Mutations in a minibinder designed against a KfrA domain protein

The target is a bacterial protein containing a KfrA N-terminal DNA-binding domain. The site is a long helical stretch in which hydrophobic side chains are interspersed with polar and charged ones.

Target sequence: MPSPYEKRLRASRARLCDALERLVQGRPIHPRHQDGYRLTVAALAREADVGRNAIYTNHRAILDELQAAAAAPKPPISWQDKLDELRATIKAMKQDERRMVSENALLLQRARSAEAEAQRYRRLHARLVAERDAALRAVPITTAARKTPPRD

Starting binder sequence: MDEEERLRRKAEVLTELLEELSEINKAFDKIFENLEELVKKAEKRAENGEGSEEEAEEAVAEFNAEIEKFRRLKKRWREIKAEWERVVRR

The two are predicted to dock like this:
Amino acid sequence: MPSPYEKRLRASRARLCDALERLVQGRPIHPRHQDGYRLTVAALAREADVGRNAIYTNHRAILDELQAAAAAPKPPISWQDKLDELRATIKAMKQDERRMVSENALLLQRARSAEAEAQRYRRLHARLVAERDAALRAVPITTAARKTPPRD
Amino acid sequence: MDEEERLRRKAEVLTELLEELSEINKAFDKIFENLEELVKKAEKRAENGEGSEEEAEEAVAEFNAEIEKFRRLKKRWREIKAEWERVVRR
Repeated sequence: MPSPYEKRLRASRARLCDALERLVQGRPIHPRHQDGYRLTVAALAREADVGRNAIYTNHRAILDELQAAAAAPKPPISWQDKLDELRATIKAMKQDERRMVSENALLLQRARSAEAEAQRYRRLHARLVAERDAALRAVPITTAARKTPPRD
Repeated sequence: MDEEERLRRKAEVLTELLEELSEINKAFDKIFENLEELVKKAEKRAENGEGSEEEAEEAVAEFNAEIEKFRRLKKRWREIKAEWERVVRR
């Protein structure tokens, strides 16, 4: 079980990691950083709402990461690039959907063809029955053929 | 008469599969409506300079949830199409 001290360290470390990532990516949230900033301990402390002394004392690994990031130039991440990625994703999904809709139309045509074929057989059967019934009525009563239809 | 009954049953099954495809199409339309709304919210936040990291993470999570719904429906669509092809061959 972590001690209260260890829980506090984990919470501070999480805030510092998130803040460092925002600063490195050029997406700070602190008002002082909206007009520009350098990757310094002061900026990290402001962004994370963590005291500078705590960073030096308890978070040496994060301080090392900050110093490494400050030594390497990194372009800020554009919100417009993220929006463009979302739009491209939607466009690709719409293309997939259009292909599926086109295939559905072909499946519908096949179903309508099967239904039409069944209707054609129904009409044929009705016509053949009517022709048989008409032929039976037209047979004169005087014929013996009506009494015993042939087998087979 | 056996041929008429076979074709009728085939048409009934194909019609049921079409109804299922129609429901999937409606679900796709809803997904795209939701995605367009999410993009509009993100655009408004970008223009205003508003938006916390938490709000951005929520928007991405909502976007990914809609993508996952689309993928599940696409899988269901493929299953229905496979059943369709089997029925057509009868």

The 90-residue binder lays two helices, joined by a loop, along the target from about Trp79 to His125. All structures and outcomes here are computed predictions, and none has been tested experimentally. Each mutant is made from the best design so far and compared with it.

F32N, in the first helix, is predicted to be harmful and is dropped. Binder Phe32 rests against target Met93, Lys94 and Glu97, whereas the mutant cannot be placed on the target with confidence. A small polar amide is probably a poor cover for the methionine and the hydrocarbon stems of its charged neighbours.

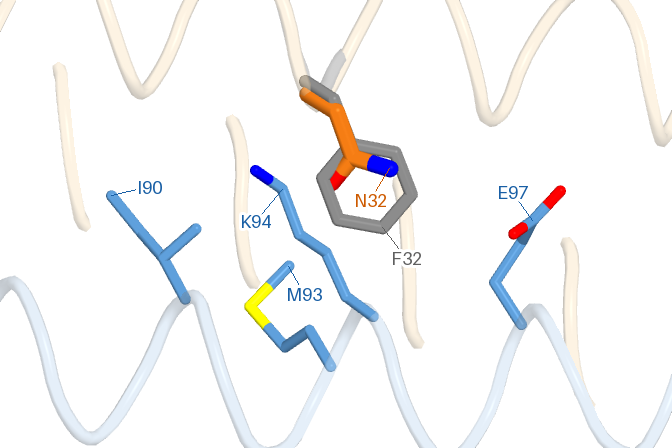
F32N laid onto the earlier design's pose, with the old side chain gray, the new one orange, and target Ile90, Met93, Lys94 and Glu97 blue. Here and below, any dashes link polar atoms that lie close in one sampled model; the discussion ignores those that don't recur across predictions.

With F32L, the modelled interaction gets much stronger, and this mutant becomes the best design so far. Leucine meets the same target residues as phenylalanine: Met93, Lys94 and Glu97. Elsewhere, binder Trp84 gains contact with target Arg110, and binder Lys74 loses contact with target Met100. These shifts hardly explain so large a gain, but a smaller, still hydrophobic side chain may fit better between the helices.

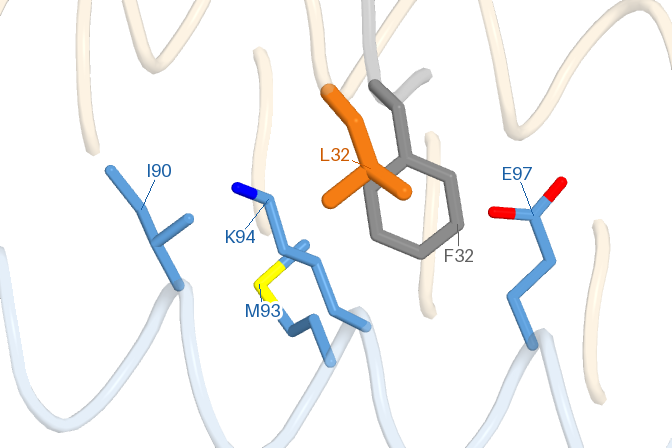
F32L beside target Ile90, Met93, Lys94 and Glu97.

W77F, in the second helix, makes the modelled interaction much weaker and is discarded. Binder Trp77 lies against target Met100 and Glu103 and hydrogen-bonds to Asn104; the mutant has no reliable placement. Phenylalanine is smaller and lacks the indole NH, so lost surface, lost hydrogen bonding or both may be responsible.

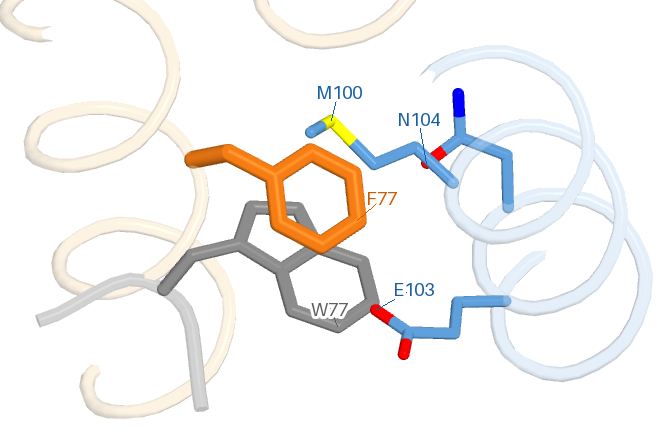
W77F with target Met100, Glu103 and Asn104.

A42L+F63W+I67T is predicted to be harmless but no better, and is not kept. On the binder's first helix, Leu42 adds target Leu83 to the alanine's contact with Trp79. On the second, Trp63 covers target Leu86, Thr89 and Ile90 as phenylalanine does, while Thr67 gives up target Thr89 and only grazes Met93. Gains and losses may cancel.

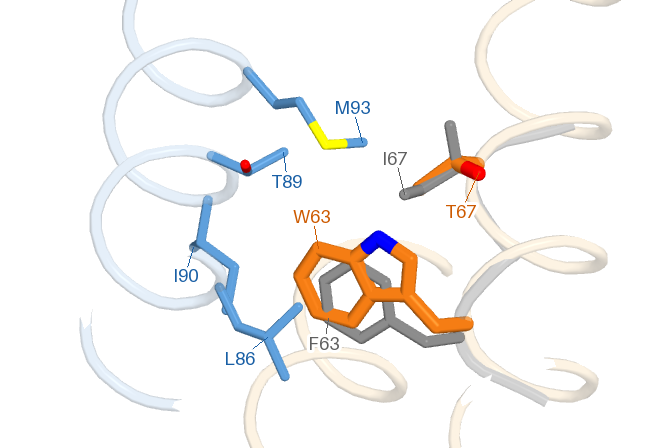
F63W and I67T near target Leu86, Thr89, Ile90 and Met93, with the old binder laid onto the new pose.

E4Q+F28R+W84Y is predicted to be very harmful and is rejected. Before mutation, binder Glu4 touches target Arg122, binder Phe28 covers target Glu97 and Met100, and binder Trp84 covers target Leu107, Arg110 and Ala111. Afterwards, the arrangement of the complex is uncertain. Putting a charged arginine in the place of Phe28 is a plausible cause, but the mutations are not tested separately.

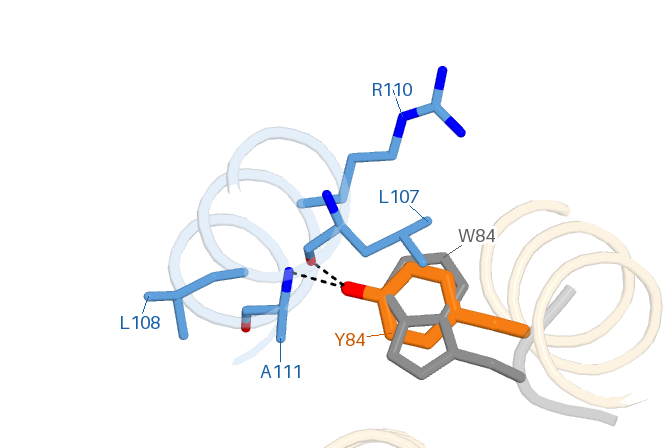
W84Y with target Leu107, Leu108, Arg110 and Ala111.

S52T+A56M+W84F is predicted to be helpful, and all three mutations are carried forward. In the binder's loop, Thr52 brushes target Trp79, where serine has no steady contact. Binder Met56, early in the second helix, reaches target Lys82 as well as the Trp79 that alanine touches. Binder Phe84 retains the tryptophan's contacts with target Leu107, Arg110 and Ala111. The first helix also gains packing against target Ala111, Ala114 and Tyr121, so the benefit may be spread along the interface.

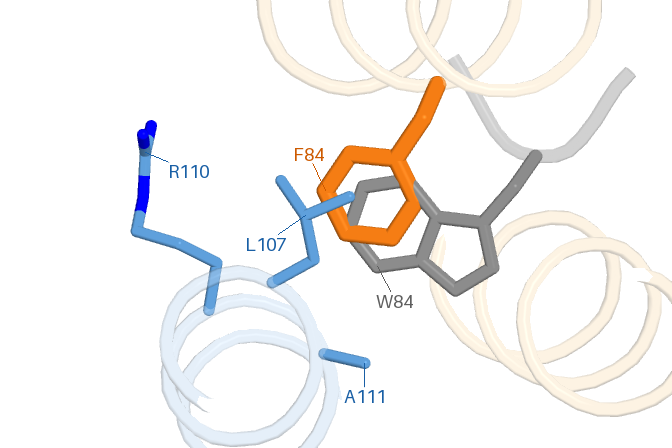
W84F against target Leu107, Arg110 and Ala111.

With E4G+N25L+R78Y, the modelled interaction gets stronger, giving a new best design so far. Binder Gly4 loses most of the glutamate's contact with target Tyr121 and Arg122. Midway along the first helix, Leu25 trades a hydrogen bond to target Asn104 for packing against Val101 and Asn104. On the second, Tyr78 hydrogen-bonds to target Glu103, whereas arginine has no steady partner. Target Asn104 also loses its hydrogen bond to binder Trp77 and gains one to binder Ser22. Covering the valine and engaging the glutamate may both contribute, though neither effect is isolated.

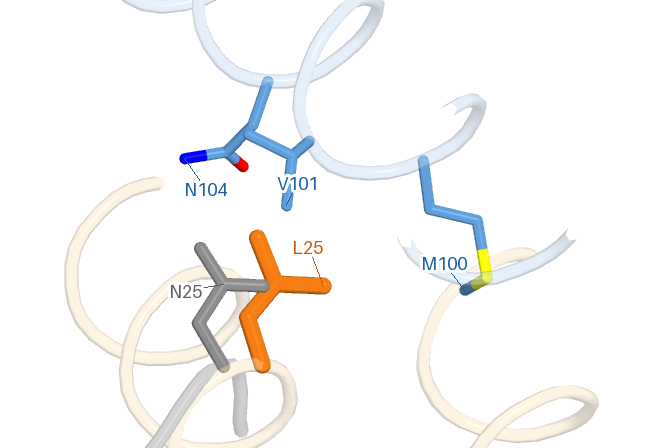
N25L beside target Met100, Val101 and Asn104.

R8E leaves the modelled interaction essentially unchanged and is not adopted. Early in the binder's first helix, Arg8 only skims target Ala118 and Arg122, while Glu8 forms a salt bridge with that arginine. The charges are better matched, but an ion pair open to water often yields little.

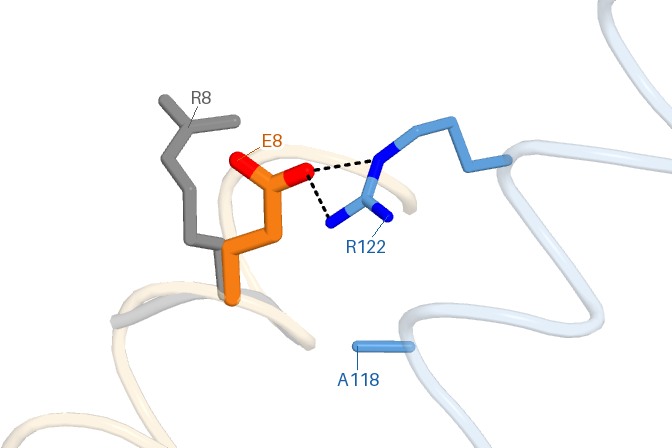
R8E near target Ala118 and Arg122, with the old binder laid onto the new pose.

A46G, near the end of the first helix, is predicted to be harmless, with no gain to carry forward. The alanine has no steady target contact, and glycine makes only a glancing one with target Trp79, suggesting a peripheral position.

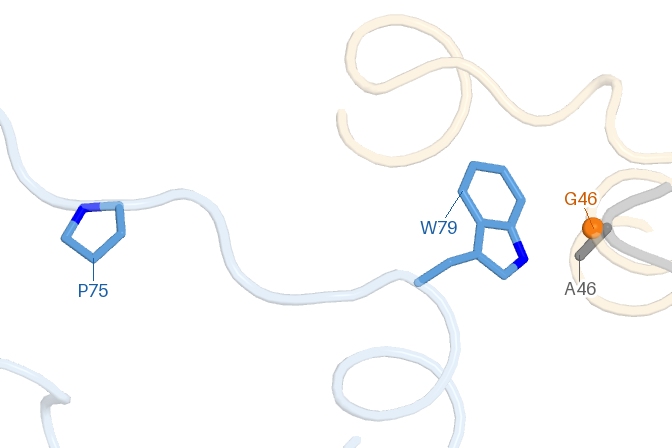
A46G with target Pro75 and Trp79.

I31V+G51M+V88A makes little predicted difference and is set aside. Binder positions 31 and 88 only graze target Met93 and Arg110, respectively, before and after shortening. In the loop, Met51 reaches target Trp79, with which glycine has no steady contact, but the mutant shows no net benefit.

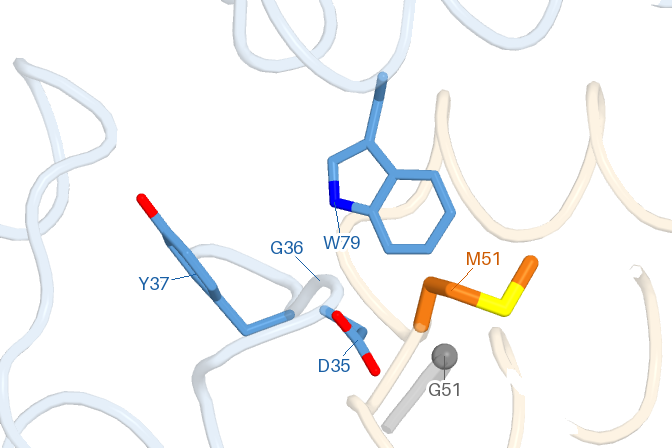
G51M with target Asp35, Gly36, Tyr37 and Trp79, the old binder laid onto the new pose.

With L18I+K40E+A46V, all in the first helix, the modelled interaction stays level, and the best design so far stands. Binder Ile18 meets target Leu107 and Leu108 just as leucine does. At previously unengaged binder positions, Glu40 brushes target Arg87 and Val46 rests on target Leu83. The loss of hydrogen bonds from binder Thr15 and Tyr78 to target Glu115 and Glu103 may offset these additions.

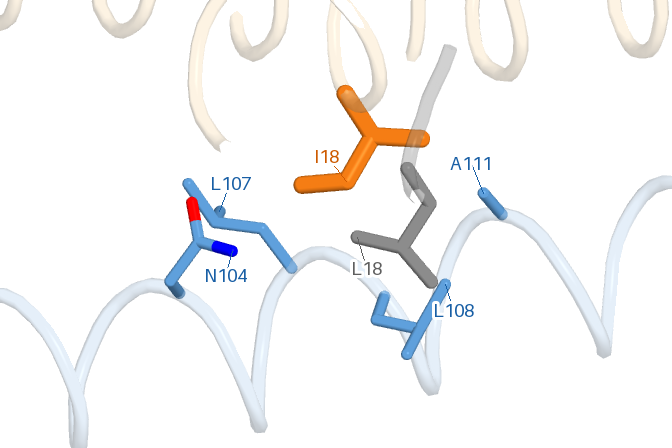
L18I among target Asn104, Leu107, Leu108 and Ala111.

S22N+E43Q+G51M is predicted to be neutral and is not retained. Binder Asn22 preserves the serine's hydrogen bond to target Asn104, and binder Met51 just reaches target Trp79. Late in the first helix, Gln43 stays against target Leu83 and replaces the salt bridge to Arg87 with hydrogen bonds to Gln80 and Arg87, apparently an even exchange.

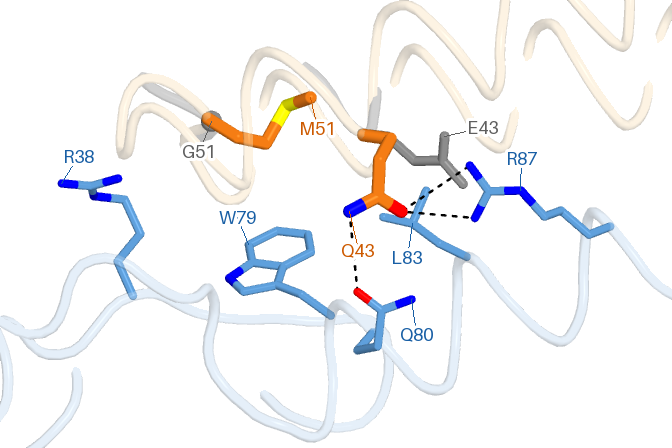
E43Q and G51M with target Arg38, Trp79, Gln80, Leu83 and Arg87, the old binder laid onto the new pose.

R8E+E43Q+V88A neither strengthens nor weakens the modelled interaction appreciably, so it is left out. Binder Glu8 gains the salt bridge to target Arg122, while binder Gln43 turns the one to target Arg87 into a hydrogen bond. Binder Ala88, like valine, scarcely reaches target Arg110.

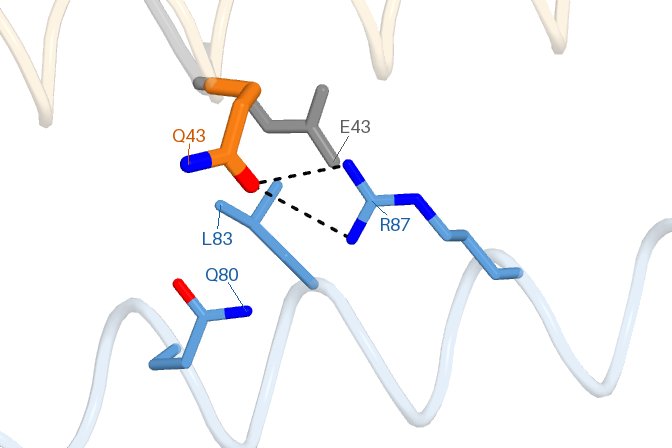
E43Q beside target Gln80, Leu83 and Arg87.

L32I+L35T+K40R is predicted to be harmless, without displacing the best design so far. Binder Ile32 keeps the contacts with target Met93, Lys94 and Glu97, consistent with a preference for a medium-sized aliphatic residue. Binder Thr35 still meets target Ile90 and Met93, perhaps through its methyl group. Neither lysine nor arginine at binder position 40 engages the target steadily.

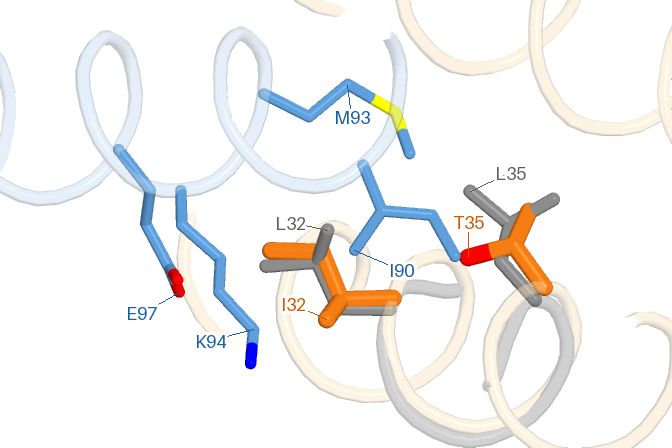
L32I and L35T with target Ile90, Met93, Lys94 and Glu97.

E3D has little effect on the modelled interaction and is not kept. Near the binder's N-terminus, both acidic side chains lie against target Tyr121, so the extra methylene of glutamate appears dispensable.

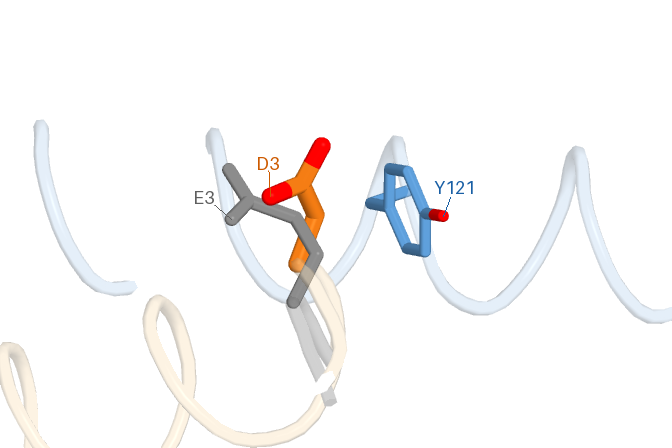
E3D beside target Tyr121, with the old binder laid onto the new pose.

G51M alone is predicted to be neutral, and the loop keeps its glycine. Methionine adds packing against target Trp79 that glycine lacks, but a flexible side chain at this edge of the site may contribute little.

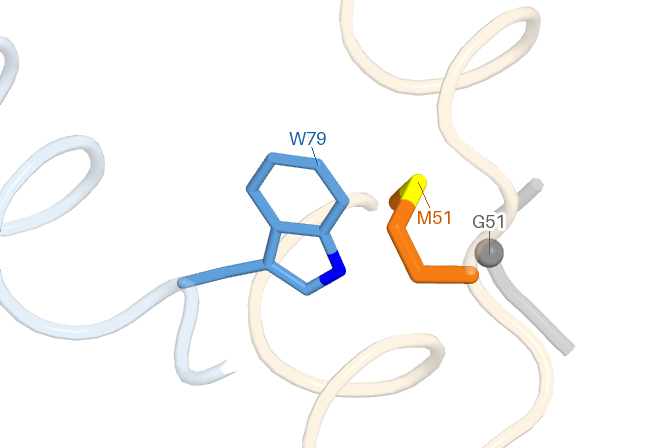
G51M near target Trp79, with the old binder laid onto the new pose.

With E43Q alone, the modelled interaction holds steady, and glutamate stays. Both side chains rest on target Leu83, and the amide hydrogen-bonds to target Arg87 in place of the salt bridge. A negative charge therefore seems unnecessary here.

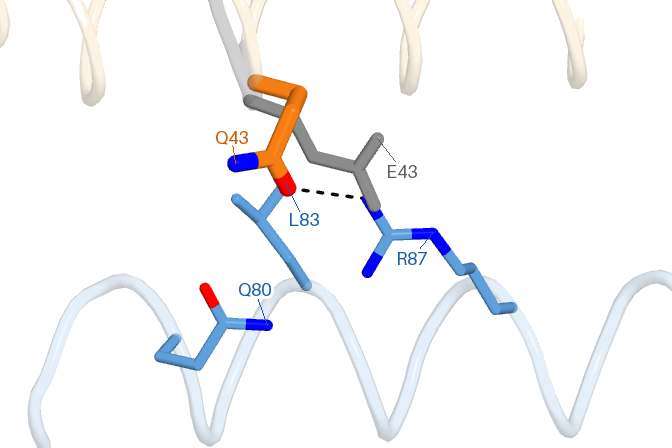
E43Q with target Gln80, Leu83 and Arg87.

E43A+Y78E+K81R is predicted to be harmless but brings no improvement and is not adopted. Binder Ala43 retains only faint contact with target Leu83 and Arg87. Binder Glu78 loses the hydrogen bond to target Glu103 and merely brushes Arg99. Binder Arg81, like lysine, forms a salt bridge with target Glu103 and leans on Leu107. Unless the mutations compensate for one another, the polar contacts at binder positions 43 and 78 appear optional.

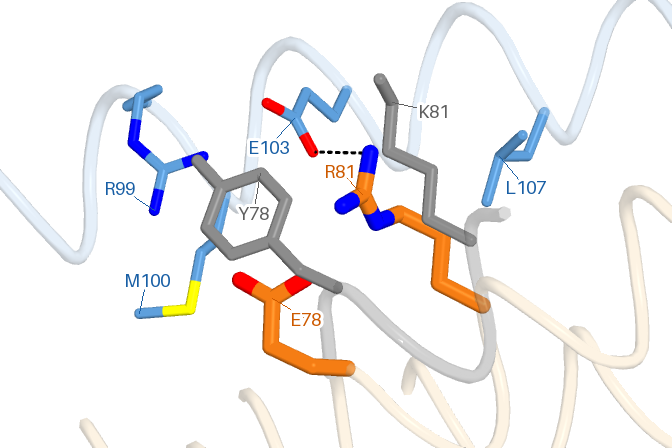
K81R and Y78E with target Arg99, Met100, Glu103 and Leu107.

The best design overall carries E4G+N25L+F32L+S52T+A56M+R78Y+W84F. Its modelled interaction is much stronger than that of the starting design, and its interface is predicted with confidence.

Final binder sequence: MDEGERLRRKAEVLTELLEELSEILKAFDKILENLEELVKKAEKRAENGEGTEEEMEEAVAEFNAEIEKFRRLKKRWYEIKAEFERVVRR

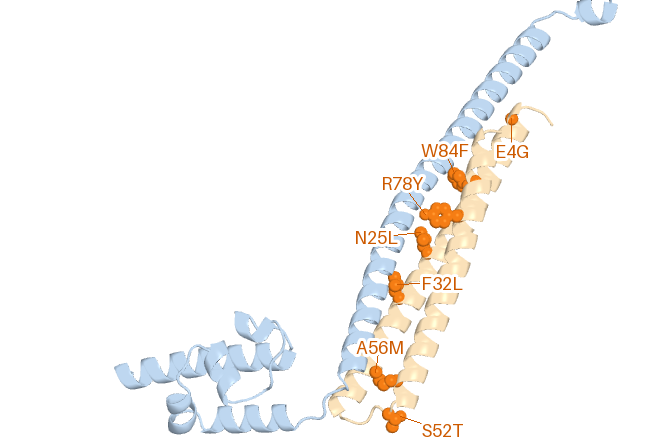
The whole final complex, with the target pale blue, the binder pale orange, and side chains that differ from the start as orange spheres.

The predictions favor a binder with a hydrophobic face along the target helix, especially from Met93 to Ala111. The clearest preferences are a medium-sized aliphatic residue at binder position 32, facing target Met93, and tryptophan at binder position 77, facing target Met100, Glu103 and Asn104. Binder Leu25, Met56 and Phe84 extend this face over target Val101, Trp79 and Leu107, respectively, although their support comes only from combined mutations. Binder Phe28 is prudently retained, and either phenylalanine or tryptophan serves at position 63. Around this core, the favored design has a hydrogen bond from binder position 22 to target Asn104, and salt bridges from binder Glu36, Lys74 and Lys81 to target Lys94, Asp96 and Glu103.

The predictions argue against asparagine at binder position 32, where phenylalanine also falls well short of leucine, against phenylalanine at 77, and against the combination E4Q+F28R+W84Y. An added salt bridge at binder position 8 or extra loop packing at 51 brings no clear predicted gain.